The target was a TfoX/Sxy family protein from Chloroflexota.

Target sequence: MGKKGARKSSVAAVAAAEMLEALRPVGTISSRSMFGGFGLFDSGTMFAIVDSSGRLFFRVDSNTTERYENAGSKKHKPMPYFEVPVDVLDDDSQLIEWASEAAQVAHAAKTGE

Starting nanobody, numbered sequentially along the chain: QVQLVESGGGPVEAGGSLRLSCAASGRTDSINYMAWFRQAPGKEREFLSVLRWSDGSTSIADSVKGRFTMSRDPAKITVYLQMNGLKPEDTAVYYCAATSGSYVFTAVYPGAYADWGQGTQVTVSS

Co-folded model of the target and the binder:
Amino acid sequence: MGKKGARKSSVAAVAAAEMLEALRPVGTISSRSMFGGFGLFDSGTMFAIVDSSGRLFFRVDSNTTERYENAGSKKHKPMPYFEVPVDVLDDDSQLIEWASEAAQVAHAAKTGE
Amino acid sequence: QVQLVESGGGPVEAGGSLRLSCAASGRTDSINYMAWFRQAPGKEREFLSVLRWSDGSTSIADSVKGRFTMSRDPAKITVYLQMNGLKPEDTAVYYCAATSGSYVFTAVYPGAYADWGQGTQVTVSS
Repeated sequence: MGKKGARKSSVAAVAAAEMLEALRPVGTISSRSMFGGFGLFDSGTMFAIVDSSGRLFFRVDSNTTERYENAGSKKHKPMPYFEVPVDVLDDDSQLIEWASEAAQVAHAAKTGE
Repeated sequence: QVQLVESGGGPVEAGGSLRLSCAASGRTDSINYMAWFRQAPGKEREFLSVLRWSDGSTSIADSVKGRFTMSRDPAKITVYLQMNGLKPEDTAVYYCAATSGSYVFTAVYPGAYADWGQGTQVTVSS
């Protein structure tokens, strides 16, 4: 029997729940508990990570990595995910734009398998 | 502008407990979240816990879950960090911060905060 409170009152759980609501315009967004945090999925494809400290990372590729590096974002080693800059998190339209890009990158990577 | 003053730090033996306080004054009506961070020498400032002022709910980083608890006294506009089972790796300067931001996913970032206390040193000896 799965626990009704599988969502913890941990910072990662609260951050993931908020992000699901904030990213509704991006697509069919869902989350799954993993590695002490959460993966965020668009139509079943993972495009974002919320780590155990509640920090948010978006999927990148060679075409999209530069904007993260220029902002000073850190890589979620060894995965192709970079931390979302705080000024992006603070701006709803930028957040949706960057999340949509990450979802497109993630879908393209899965399709090219 | 919000002024924040931390207190309650000091030396403590491993396994011990401390309770930190952070009193807010000034434009406190703009506060949506108050948070605790810490910074050990040579490390980046680490998020520990955040409290939403509207309802007193709290969120905590997994690294300290089960050992640290955040709470508030709304009459004194003060938040607390109860730290139990302290370990030498908990040695750091502990900071209180306040923000008018809207989300926990933003409030975990030090860059989201304009208002910080000066910090209180916690030193855990073995």

Nothing was tested in a laboratory: all structures and binding outcomes were computed.

Round 1 introduced Phe105→Ile in the binder's CDR3, and the variant was predicted to perform far worse than the parent sequence. Phe105 had nestled among target Ala15, Glu18, Met19, Ala22, Leu89 and Leu95, with a backbone hydrogen bond to Glu18. Isoleucine reached Gly54 and Leu56 but lost Glu18, Ala22 and Leu95, suggesting that this largely hydrophobic pocket suited a broad ring. The mutation was dropped.

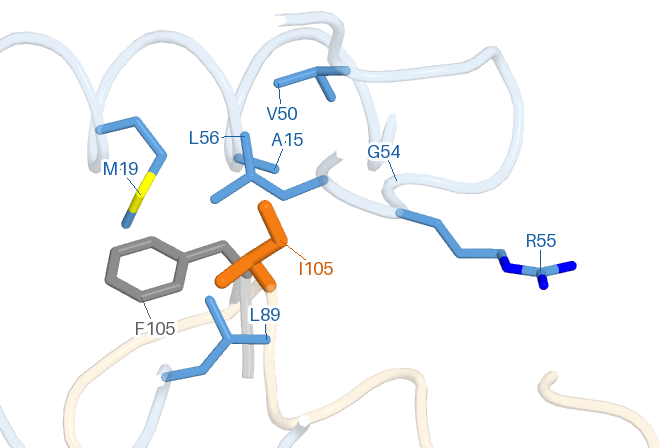
Phe105→Ile near target Ala15, Met19 and Leu89, with the old side chain gray, the new one orange and target residues blue. The close-ups each come from a single predicted structure, whose polar contacts are dashed; the text goes by what most predictions agree on, which may be fewer bonds.

Given Phe105→Tyr and Gly111→Arg in round 2, the binder was expected to bind much as before. Tyrosine preserved the ring and its contacts. Arg111, also in CDR3, leaned on target Val86 and formed a salt bridge with Asp87, without net benefit. The parent sequence stayed.

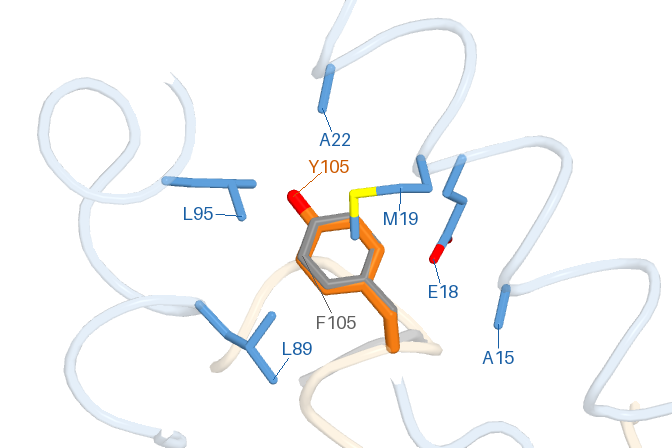
Phe105→Tyr among target Ala15, Glu18, Met19, Ala22, Leu89 and Leu95.

For round 3, Ser59→Leu, Tyr103→Phe and Gly111→Leu, the computed verdict was essentially unchanged binding. In CDR2, Leu59 extended serine's contact with target Val11 to Met1 and Val14. CDR3's Phe103 still met Glu18, and Leu111 rested on Val86. However, binder Ile60 lost its backbone hydrogen bond to Val11, perhaps offsetting the added packing. None was retained.

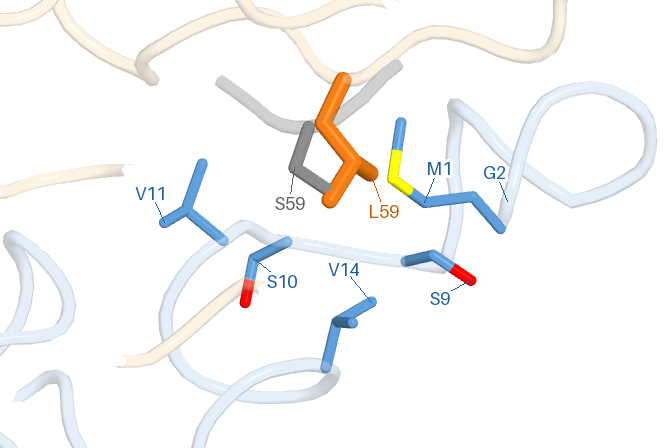
Ser59→Leu beside target Met1, Val11 and Val14.

The prediction for round 4, Phe105→Met, was a large loss of affinity. Of the ring's target partners, only Ala15 and Met19 remained. A flexible hydrophobic chain apparently could not replace a flat aromatic surface, and Phe105 stayed.

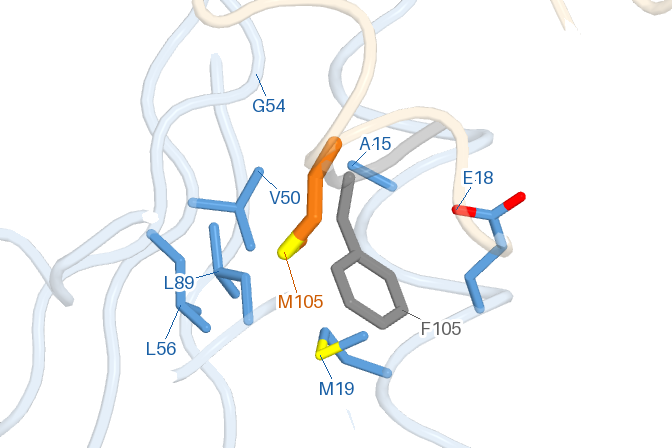
Phe105→Met near target Ala15, Glu18 and Met19.

With round 5's Val104→Ala, Val108→Tyr and Gly111→Leu, all in CDR3, the modelled hold on the target was far weaker. Val104 had lain against target Val14 and Glu18, while Val108 had grazed Val11 and residues 53–55. Shrinking one or enlarging the other may have spoiled the fit, but the variant could not be placed reliably enough to tell. It was discarded.

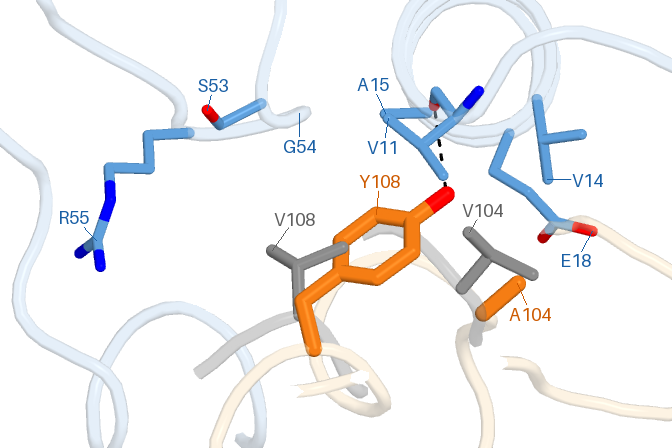
Val104→Ala and Val108→Tyr near target Val14, Glu18, Gly54 and Arg55.

Carrying Tyr103→Lys in round 6, the nanobody was predicted to match the parent sequence. It traded packing against target Glu18 for a salt bridge with Asp92. The position evidently did not need a ring, but lysine was not adopted.

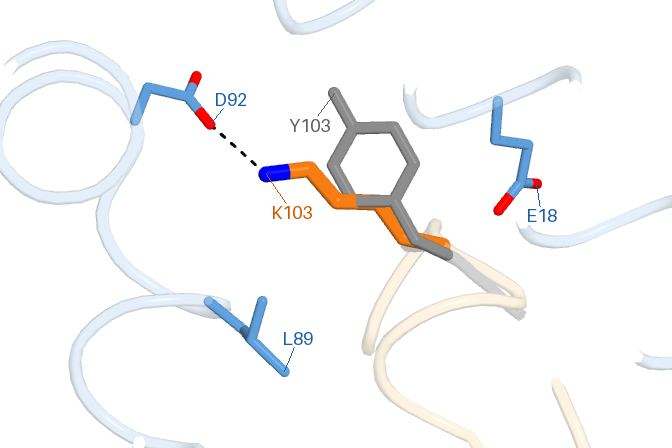
Tyr103→Lys near target Glu18 and Asp92.

In round 7, the CDR3 variant Tyr109→Arg performed on par with the parent sequence in the model. Both residues lay against target Arg55, Glu83, Val86 and Leu89. Arginine replaced the hydrogen bond to Glu83 with a salt bridge and switched backbone partners from Leu56 to Val84. Repulsion from Arg55, and binder Phe105's lost contact with Ala22, may have cancelled any gain. Tyr109 remained.

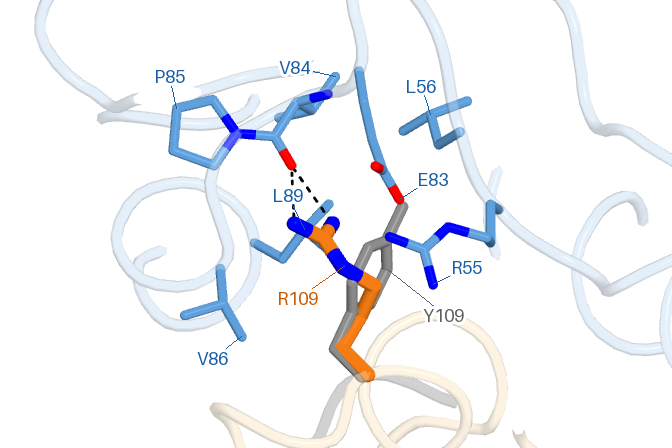
Tyr109→Arg among target Arg55, Glu83, Val84, Val86 and Leu89.

Given Arg52→Asn, Val104→Pro and Val108→Ala in round 8, the binder was expected to bind far worse. CDR2's Arg52 had made no consistent target contact, whereas Val104 had a backbone hydrogen bond to Glu18. Proline constrains a loop and lacks an amide hydrogen, but without a trustworthy complex no single mutation could be blamed. All were dropped.

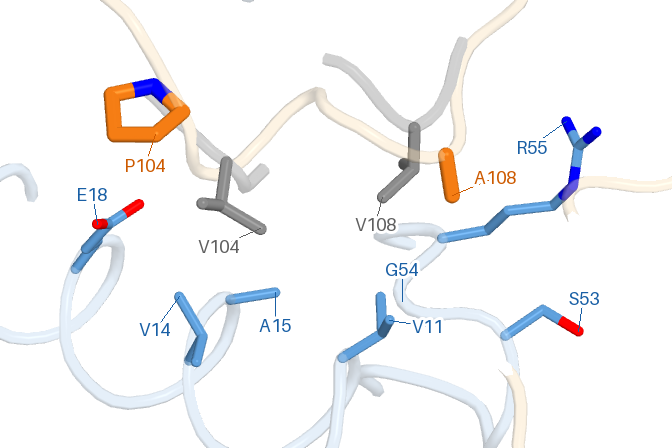
Val104→Pro and Val108→Ala near target Val14, Glu18 and Gly54.

For round 9, Phe105→Leu, the computed verdict was sharply weakened binding. No dependable binding arrangement emerged. Like isoleucine and methionine, leucine was rejected, strengthening the inference that hydrophobicity alone did not satisfy this pocket.

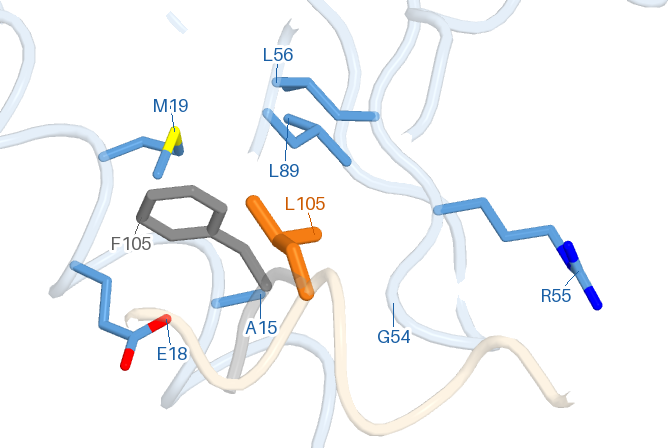
Phe105→Leu near target Ala15, Met19 and Leu89.

The prediction for round 10, Tyr103→Lys with Gly111→Phe, was a loss of affinity. Lys103 again paired with target Asp92, and Phe111 covered Val86 and Asp90, where glycine had only brushed Val86. Since lysine alone had been neutral, suspicion fell on phenylalanine, although its contacts did not explain the loss. Neither was kept.

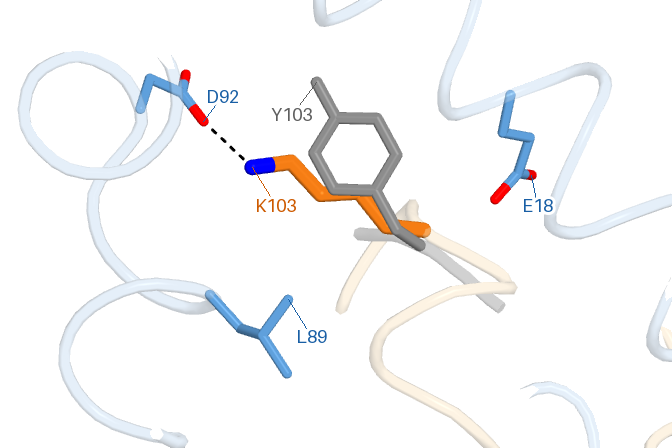
Tyr103→Lys beside target Glu18, Leu89 and Asp92.

With round 11's Tyr103→Asn, Phe105→Tyr and Thr106→Val, all in CDR3, the modelled hold on the target was tighter. Asn103 only skimmed target Glu18, while Tyr105 kept the ring's packing, though not its backbone hydrogen bond. Val106 settled against Leu89 and Asp90, which threonine had scarcely reached, and binder Val104 gained Ala15. Replacing a hydroxyl with a methyl beside Leu89 plausibly helped, but no mutation was isolated. This became the parent sequence.

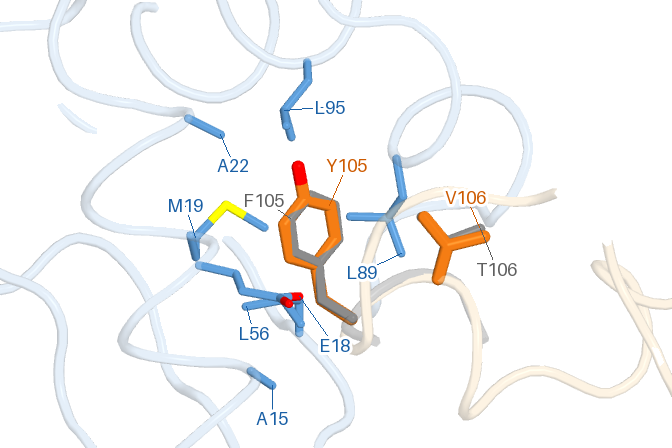
Phe105→Tyr and Thr106→Val near target Glu18, Met19 and Leu89.

Carrying Ser54→Asn, Ser59→Lys and Tyr105→Phe in round 12, the nanobody was predicted to be a much weaker binder. Its position on the target was uncertain. Phenylalanine had served earlier and CDR2's Ser54 had no stable target contact, so a charge beside hydrophobic target Val11 was a plausible but unproven cause. The set was discarded.

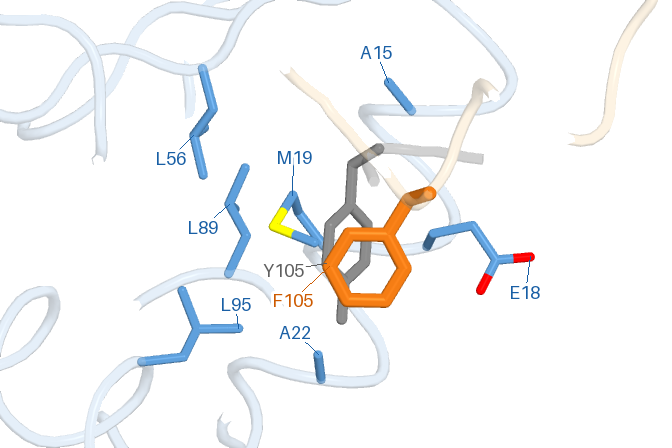
Tyr105→Phe among target Ala15, Met19, Ala22 and Leu95.

In round 13, the variant with Ser57→Asp and Tyr105→Thr performed far worse than the parent sequence in the model. In CDR2, Asp57 turned a glancing contact with target Arg7 into packing and a hydrogen bond to its backbone. Thr105 hydrogen-bonded to Ala15 and Glu18 but relinquished Ala22 and Leu95. Losing the ring was the likelier cause, given earlier substitutions. Both were dropped.

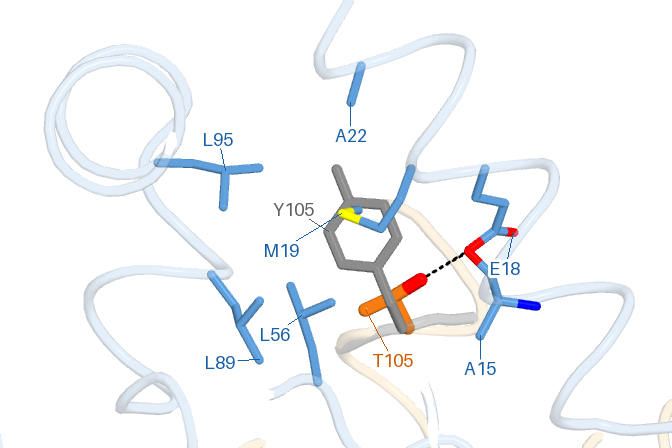
Tyr105→Thr near target Ala15, Glu18, Met19 and Leu89.

Given Val104→Ile in round 14, the binder was expected to bind worse. Isoleucine still met target Val14 and Glu18, but lost Ala15 and the backbone hydrogen bond to Glu18. The extra carbon may have nudged the loop off this helix, so valine stayed.

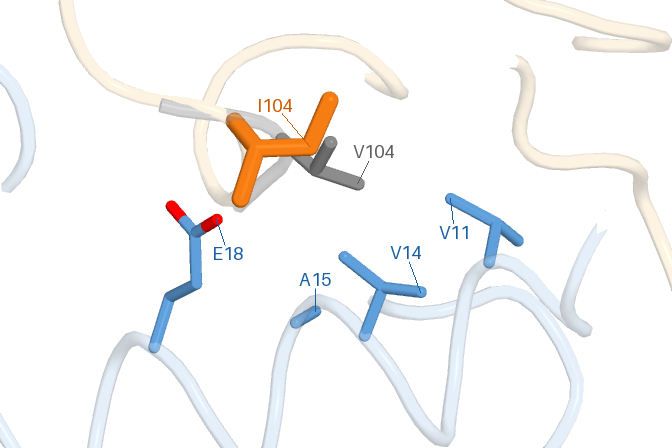
Val104→Ile beside target Val14, Ala15 and Glu18.

For round 15, Ser59→Phe, the computed verdict was weakened binding. The ring added target Ser9 and Val14 to serine's contact with Val11, so the contacts offered no clear explanation. As with leucine here, more packing brought no advantage, and serine remained.

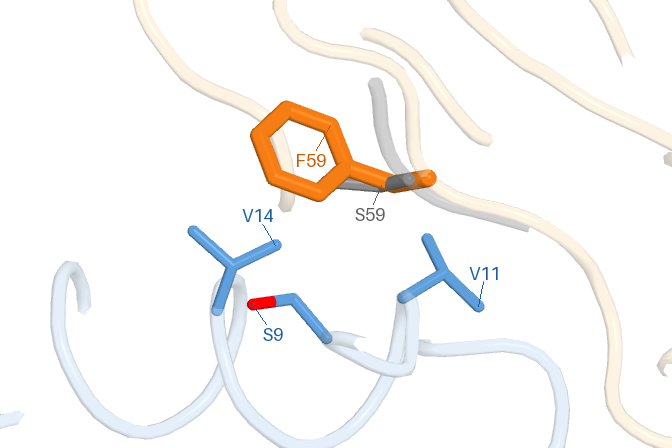
Ser59→Phe beside target Ser9, Val11 and Val14.

The prediction for round 16, Tyr109→Arg on the updated parent sequence, was a gain in affinity. Arginine again formed a salt bridge with target Glu83 and a hydrogen bond to Val84's backbone, while lying near Arg55. Binder Val104 lost Ala15, and Tyr105 lost Ala22. These contacts closely resembled round 7's, so the different outcome presumably reflected the changes at binder positions 103, 105 and 106. Arg109 was carried forward.

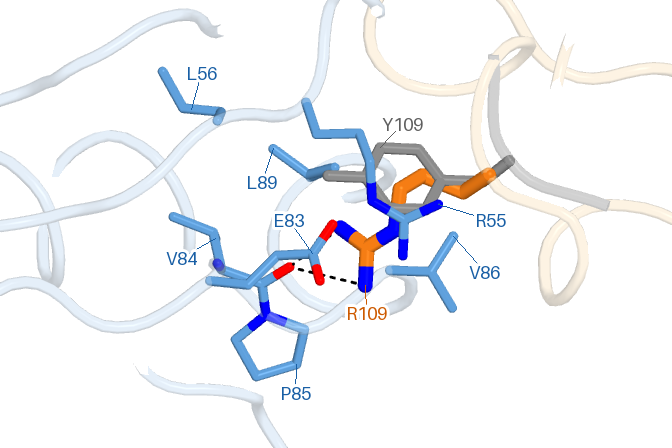
Tyr109→Arg beside target Arg55, Glu83 and Val84.

With round 17's Tyr33→Leu and Asn103→Lys, the modelled hold on the target was tighter. CDR1's Leu33 lost tyrosine's faint contact with target Glu18, and Lys103 only grazed Glu18, against which asparagine had by then settled. Elsewhere, binder Ser57 met Arg7, while Thr58 and Asp62 gained backbone hydrogen bonds to Arg7 and Ser52, respectively. The benefit may therefore have been indirect, and neither mutation could be credited alone. Both were kept.

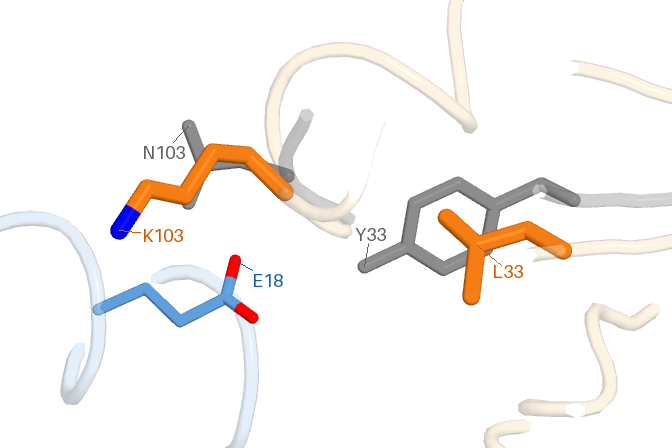
Tyr33→Leu and Asn103→Lys with target Glu18.

This was the best design, predicted to bind far better than the start through a confidently modelled interface. It carried Tyr33→Leu, Tyr103→Lys, Phe105→Tyr, Thr106→Val and Tyr109→Arg.

Final sequence: QVQLVESGGGPVEAGGSLRLSCAASGRTDSINLMAWFRQAPGKEREFLSVLRWSDGSTSIADSVKGRFTMSRDPAKITVYLQMNGLKPEDTAVYYCAATSGSKVYVAVRPGAYADWGQGTQVTVSS

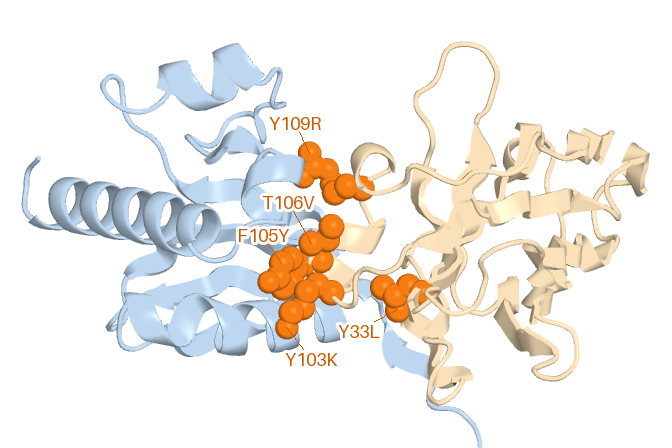
The final complex, with the target pale blue, the binder pale orange and side chains differing from the start as orange spheres.

Above all, the predictions favored an aromatic ring, phenylalanine or tyrosine, at binder position 105, between the target's Ala15–Ala22 helical stretch and Leu89 and Leu95. Around it they favored valine at 104 against target Val14 and Glu18 and, in combination, valine at 106 against Leu89. Position 109 took tyrosine or arginine facing target Glu83, with arginine preferred in the later background, while 103 tolerated varied side chains.

Beyond CDR3, the favored design paired the backbones of binder Thr58 and Ile60 with target Arg7, Ser9 and Val11, and kept a small serine at 59. Binder Phe47 rested on target Val11, and binder Glu44 and Arg52 formed salt bridges with target Lys74 and Glu18, respectively. The predictions argued against nonaromatic residues at 105, isoleucine at 104, changing 104 and 108 together, and phenylalanine at 59 or, less certainly, 111.